Nanobody variants against cysteine dioxygenase from Variovorax sp.

Target sequence: MTTADIERMNERFAKLHLGVGKFAITLHHFTGPDVGDPHDHPYPFTTTILAGGYVEEVWRRGKDGWSSRLVHREVGSSHRVGASSIHRIVALPQGECVTSVVWHAEGARRREPRFYRLRRGVMQSRRWDEPRFRKMPPRP

Starting nanobody, numbered sequentially along the chain: EVQLVESGGGLVQAGGSLRLSCVASGITLGDGLMAWYRQPPGNERDWVATIGGSFTFYADSVKGRFTVSRDNAKNTLYLQMNSLEPEDTATYYCWDGLDNIWGQGTLVTVSS

Co-folded model of the target and the binder:
Amino acid sequence: MTTADIERMNERFAKLHLGVGKFAITLHHFTGPDVGDPHDHPYPFTTTILAGGYVEEVWRRGKDGWSSRLVHREVGSSHRVGASSIHRIVALPQGECVTSVVWHAEGARRREPRFYRLRRGVMQSRRWDEPRFRKMPPRP
Amino acid sequence: EVQLVESGGGLVQAGGSLRLSCVASGITLGDGLMAWYRQPPGNERDWVATIGGSFTFYADSVKGRFTVSRDNAKNTLYLQMNSLEPEDTATYYCWDGLDNIWGQGTLVTVSS
């Protein structure tokens, strides 16, 4: 049995949820960079670039503070994204991108996603459902 | 209140150049993520170029011909368009990626 359901996230981002037998696949269609600040996710997932490609800004907390790098994801590539990975799509060289997403939710605890911003060397974050950014705690 | 106002559009012959401006008010552009889009007549809005704090990216269709830049002292984003082609005819929009705010657009017409 095959099922399909479209979820429009904003004018530049849509999800298509497909059920094929007992398997579920989500397709993501992007026609522009991400709206908003860099963010993380409720679950880890594996994403595969089916068409177009994108460039993402990936943030990392090191011993000397926060930094980012730019990663190009090309058609045919696949990669795992940890739930705590902080990223934002910043470019679509081919004008759009289609990805397949497999969420690794079974046995995993759901996290509340956060948005992150760097202001004058200080990283701040907020929960997706809260309006105010707060200074992030020191590294343990 | 955040506003973005584009200017610099007009009629130009193929092979010509234009520079578009986008003046921001209510925000400081700084190192924020900004982009240019364009909407050809009768078509959807297409991404053209992105500028961040330390990077710029271009759609393949404009790479090498268009340059995005900003002047933070003037709180203004620019798009320098060279070697214009009739296919570049569109309304060009400035976009603030943090708050998803659009300008009103400026029309560019490239005659053959």

All structures and effects below are a model's predictions, plausible but untested by experiment.

1. What happens with the nanobody swaps F57Y and N100W? F57, in CDR2, lies against target V55, L70, H72, V90 and A91, and N100, in CDR3, against V35. Result: The pair is predicted to impair binding severely, and no reliable pose emerges. A hydroxyl in a mostly nonpolar patch or a bulky tryptophan could be responsible. The starting design remains the template, the best so far.

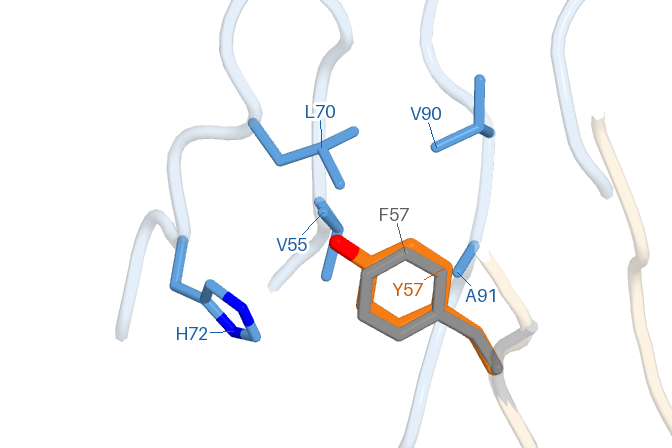
F57Y overlaid on the earlier pose near target V55, L70, H72, V90 and A91, with the old side chain gray, the new one orange and target residues blue. Each close-up shows one of several predicted models, with close polar atoms joined by dashes; some don't hold up in repeat predictions, and the text doesn't count them.

2. What about T50M with F57H? In CDR2, T50 touches target V90 and hydrogen-bonds to its backbone, while F57 covers the patch around V55. Result: This variant greatly underperforms in silico and is dropped. Its placement is uncertain. Histidine may be too polar for the patch, though methionine also gives up threonine's hydroxyl.

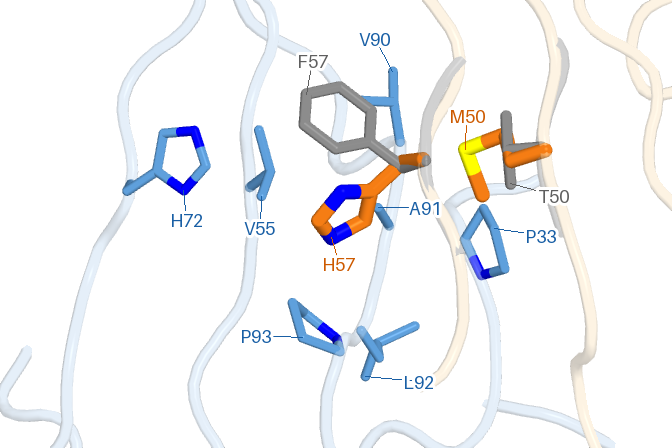
T50M and F57H overlaid on the earlier pose, near target V55, H72, V90 and A91.

3. How does G52K fare? This CDR2 glycine has no consistent contact with the target. Result: The swap is predicted to boost binding greatly, giving a new template. K52 forms a salt bridge with target E57, hydrogen-bonds to S68 and rests on L70. Lysine probably suits this spot because it pairs a nonpolar stem with a charged tip. The pose also shifts, with nanobody Y37 moving from target R12 to V35, so the benefit may not be purely local.

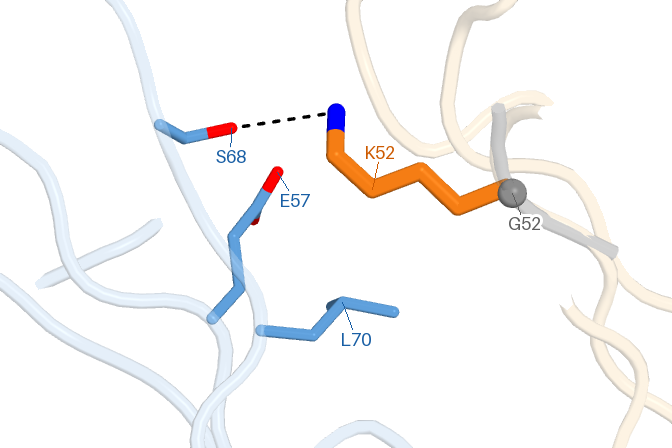
G52K with target E57, S68 and L70, the old binder overlaid on the new pose.

4. What do Y58L and N100L do together? Y58, in CDR2, only grazes target P93, and N100 now sits against G36 and D37. Result: Binding is predicted to improve, and both swaps join the template. The leucines touch the same residues as their predecessors, while nanobody K63 loses a hydrogen bond to the P93 backbone. These contacts do not explain the gain, and neither swap can be credited alone.

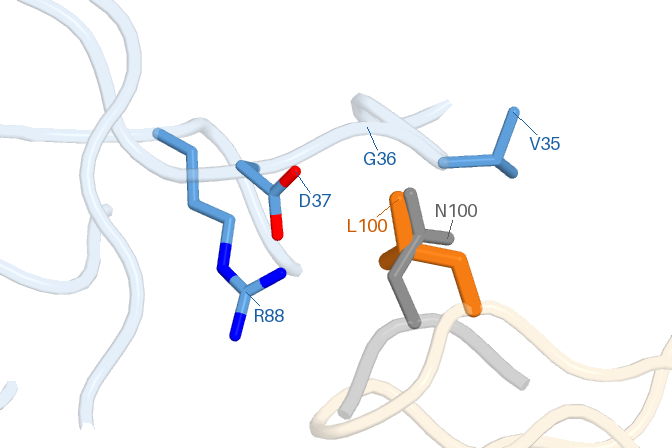
N100L beside target V35, G36, D37 and R88.

5. What follows from F55Y and L58V in CDR2? F55 leans on target L70, and L58 brushes P93. Result: Predicted binding is essentially unchanged, so the template stays. Y55 makes only faint contact with L70, and V58 remains marginal. Both positions may be peripheral enough to accept conservative swaps.

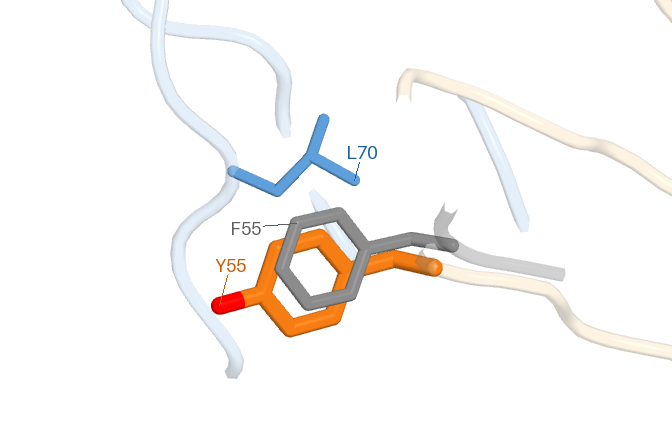
F55Y next to target L70.

6. What is the effect of L58T with D99N? L58 has little contact with target P93, and D99, in CDR3, forms a salt bridge with R119. Result: The variant is predicted to diminish binding sharply and is set aside. No dependable pose is found. Asparagine has aspartate's shape without its charge, making the salt bridge the likelier loss, although T58 may contribute.

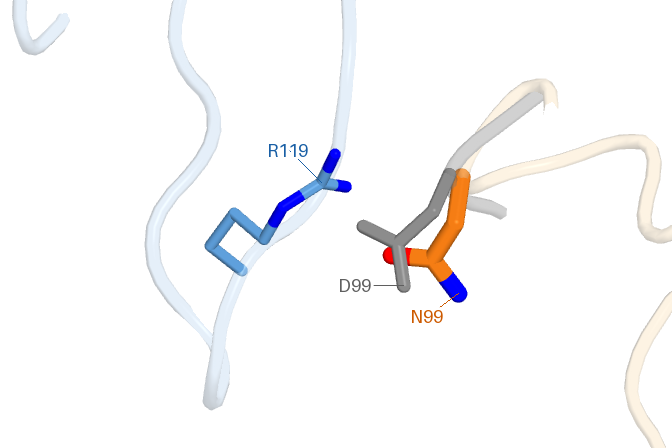
D99N overlaid on the earlier pose beside target R119.

7. How do L33R and L98M compare with the template? L33, in CDR1, rests on target V90, and the backbone of L98, in CDR3, hydrogen-bonds to R119. Result: They underperform badly in silico and are not kept. The model cannot place this variant with confidence. Arginine may sit poorly against nonpolar V90 and near positive R88, whereas methionine is the milder change.

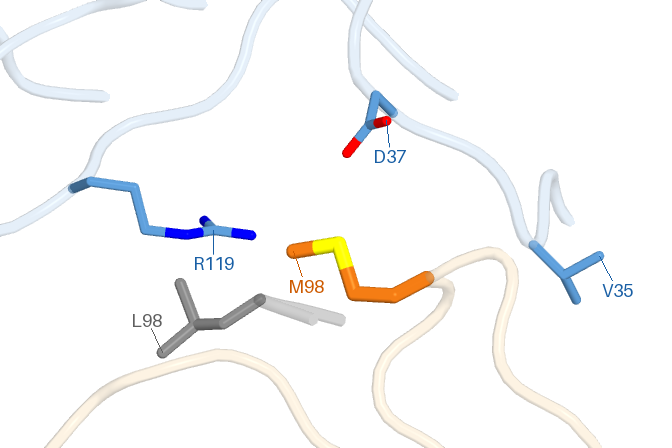
L98M overlaid on the earlier pose near target V35, D37 and R119.

8. What does W95E do? This CDR3 tryptophan lies against target V35. Result: On its own, the swap is predicted to impair binding heavily, and it is discarded. No convincing pose remains. Glutamate removes a broad nonpolar surface and brings negative charge to a loop carrying target D34 and D37, either of which could hurt.

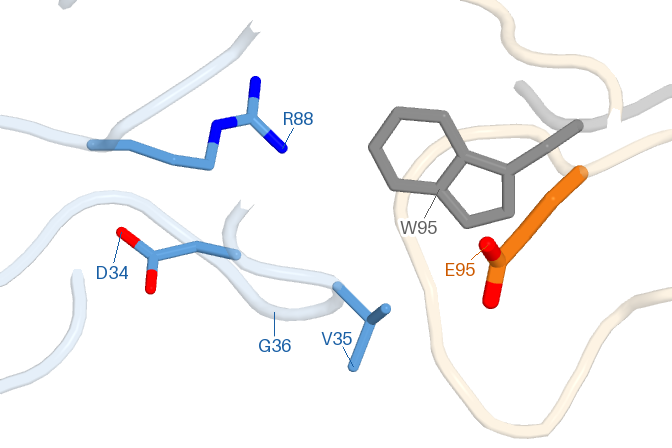
W95E with target D34, V35, G36 and R88.

9. What comes of L33I with F55R? L33 contacts target V90, and F55 contacts L70. Result: Binding is predicted to diminish greatly, so the template stands. I33 keeps V90 and adds E57, while R55 keeps L70 and hydrogen-bonds to H72. The contacts offer no clear explanation, and the added ones do not translate into a better prediction.

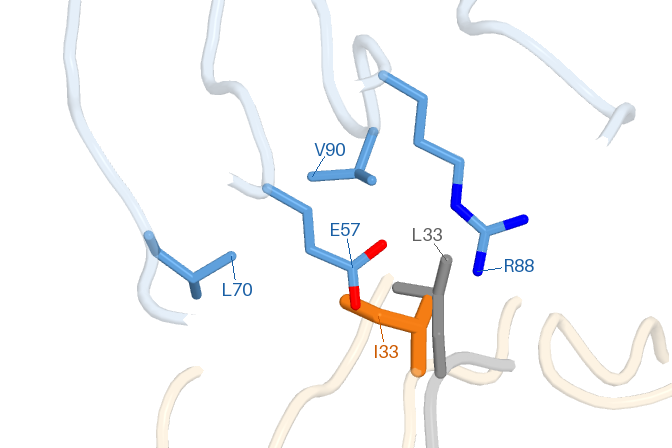
L33I among target E57, L70, R88 and V90.

10. What if L33I is paired with G97W? L33 sits on target V90, and G97, in CDR3, hydrogen-bonds to R88 through its backbone. Result: This variant also falls away, greatly underperforming in silico. I33 again reaches E57, and W97 keeps the backbone bond while touching P33, D34, R88 and V90. However, nanobody Y37 loses V35, F55 loses L70 and K52 loses its salt bridge. The large ring may disturb the fit, though I33 is also suspect.

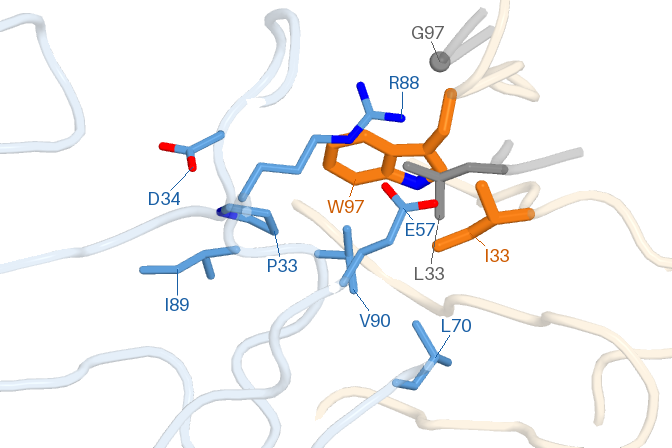
G97W and L33I near target P33, D34, E57, R88 and V90.

11. How do L33F and K52R fare? L33 touches target V90, while K52 lies along E57 and L70, forming a salt bridge with E57 and a hydrogen bond with S68. Result: The pair is predicted to impair binding substantially and is dropped. R52 keeps lysine's partners, and F33 adds R88. The larger groups might fit less well, but the contacts reveal no cause.

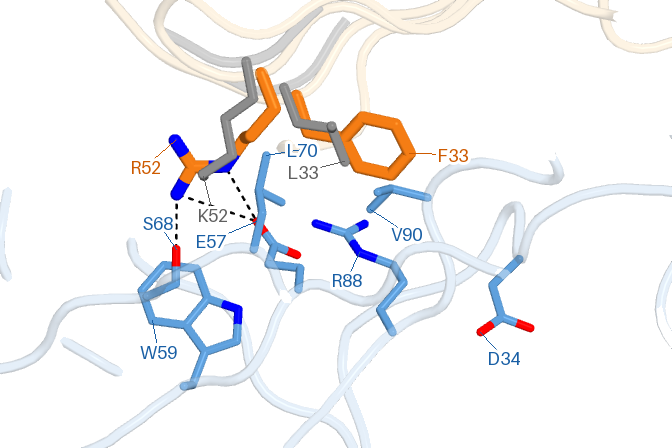
K52R and L33F near target E57, S68, L70, R88 and V90.

12. What does L98Y change? L98 holds target R119 through a backbone hydrogen bond. Result: In silico, the variant performs about as well as the template, which is retained. Y98 keeps that bond, lies against L118 and R119, and hydrogen-bonds to the backbones of L118 and R120. The backbone link may matter more here than the side chain.

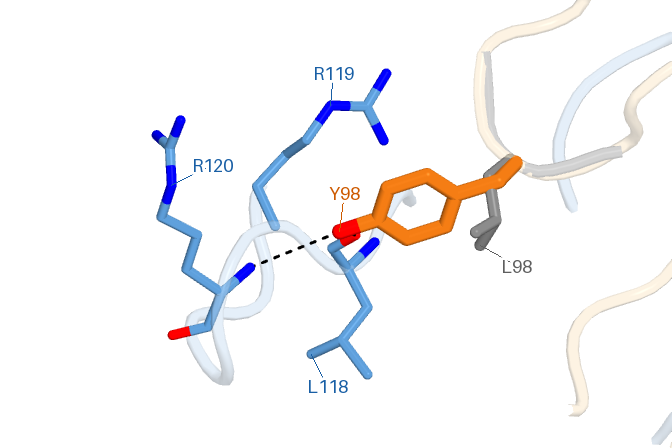
L98Y beside target L118, R119 and R120.

13. What about F55D with L98F? F55 rests on target L70, and L98 bonds through its backbone to R119. Result: No appreciable change in binding is predicted, and neither swap is adopted. D55 hardly reaches L70, and F98 preserves the backbone bond. Nanobody K52 exchanges its E57 salt bridge for packing on S68, suggesting that neither this bridge nor the ring at 55 is essential.

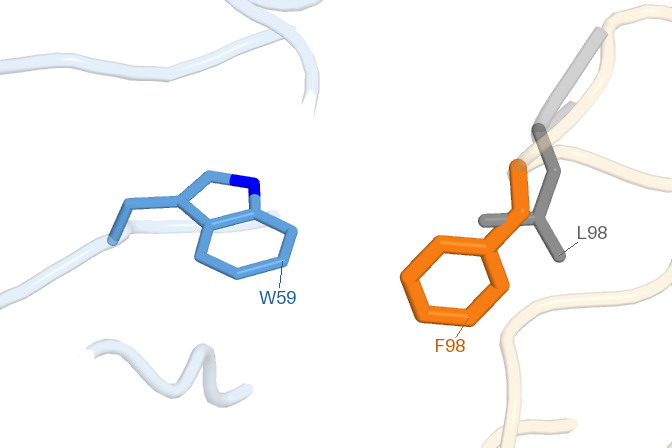
L98F with target W59.

14. What happens with G97E and D99Y? G97 makes a backbone hydrogen bond to target R88, and D99 pairs with the charge of R119. Result: A steep predicted loss of binding rules the variant out. It has no trustworthy pose. Tyrosine cannot form the salt bridge, and glutamate may crowd the space at 97, but the two effects cannot be separated.

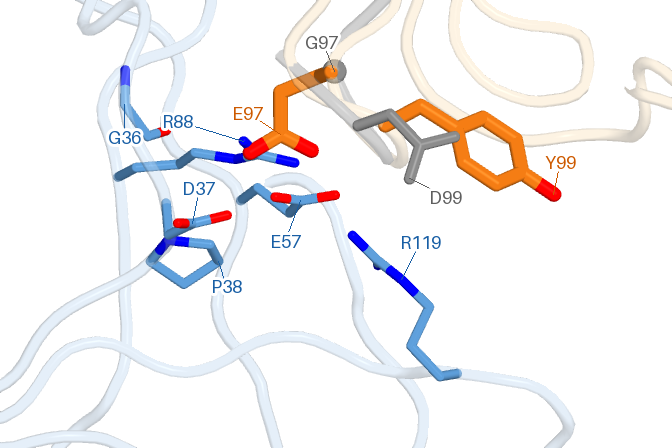
G97E and D99Y overlaid on the earlier pose near target D37, R88 and R119.

15. How do T50L and F55I perform? T50 touches target V90 and hydrogen-bonds to its backbone, and F55 lies on L70. Result: The variant outperforms the template in silico and replaces it. L50 gives up the hydrogen bond but spans L70 and V90, while I55 only skims L70. Nanobody K52 loses its salt bridge and settles against S68, and F57 loses A91. Better nonpolar packing by L50 is a plausible reason, though neither swap is tested alone.

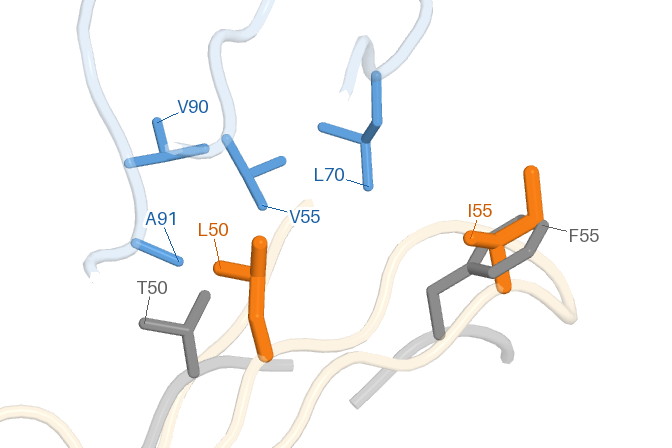
T50L and F55I with target V55, L70, V90 and A91.

16. What does G97K do? The glycine's backbone hydrogen-bonds to target R88. Result: This single swap is predicted to diminish binding greatly and is not kept. K97 retains that bond, adds one to the D34 backbone and touches V90. Meanwhile, nanobody Y37 and W102 lose V35, and L50 loses L70. As with tryptophan and glutamate, a large side chain here may keep the nanobody from seating closely.

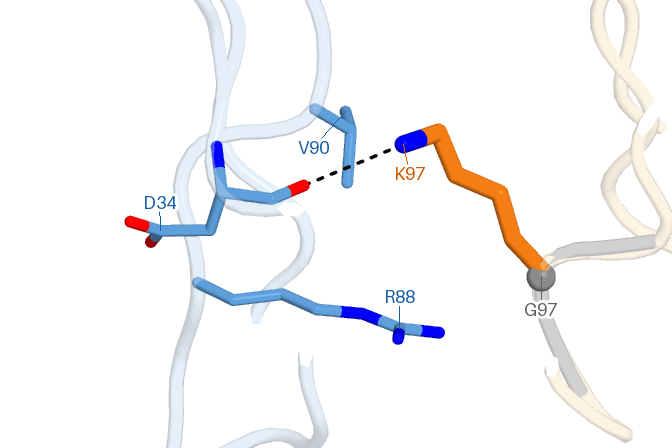
G97K among target D34, R88 and V90.

The best design is variant 15, carrying T50L, G52K, F55I, Y58L and N100L. It far outperforms the start in silico, with a confidently modelled interface.

Its sequence: EVQLVESGGGLVQAGGSLRLSCVASGITLGDGLMAWYRQPPGNERDWVALIKGSITFLADSVKGRFTVSRDNAKNTLYLQMNSLEPEDTATYYCWDGLDLIWGQGTLVTVSS

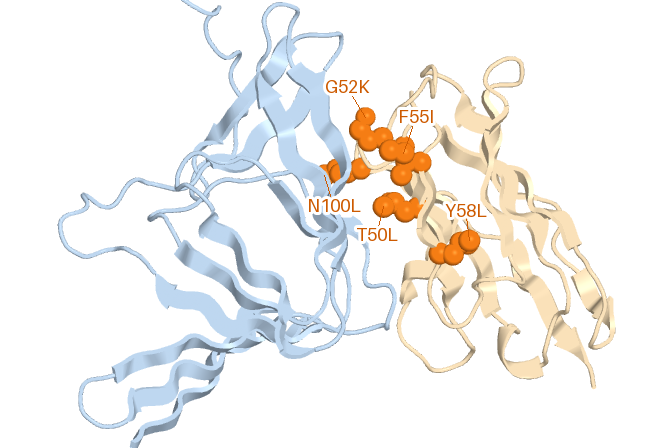
The final complex, with the target pale blue, the binder pale orange and side chains that differ from the start as orange spheres.

What does this target want from a binder? The predictions favor nonpolar cover for its strand residues V55, L70 and V90, supplied by nanobody L33, L50 and F57. Lysine at 52, reaching target S68 and L70, gives the clearest single gain, although its salt bridge appears dispensable. The target's loops meet aromatic side chains: Y37, W95 and W102 at V35, and W47 at P33 and A91 to P93.

In CDR3, the predictions favor glycine at 97, with its backbone bond to target R88, and aspartate at 99, facing R119. Leucine at 100 fits against G36 and D37. In the framework, E44 and D46 pair with target R12 and D60 bonds to the P93 backbone, though none of these was varied.

Positions 55, 58 and 98 appear to tolerate some variety. The predictions argue against glutamate at 95 and large side chains at 97. On evidence from paired swaps only, they also discourage replacing L33, making F57 more polar or removing the charge at 99.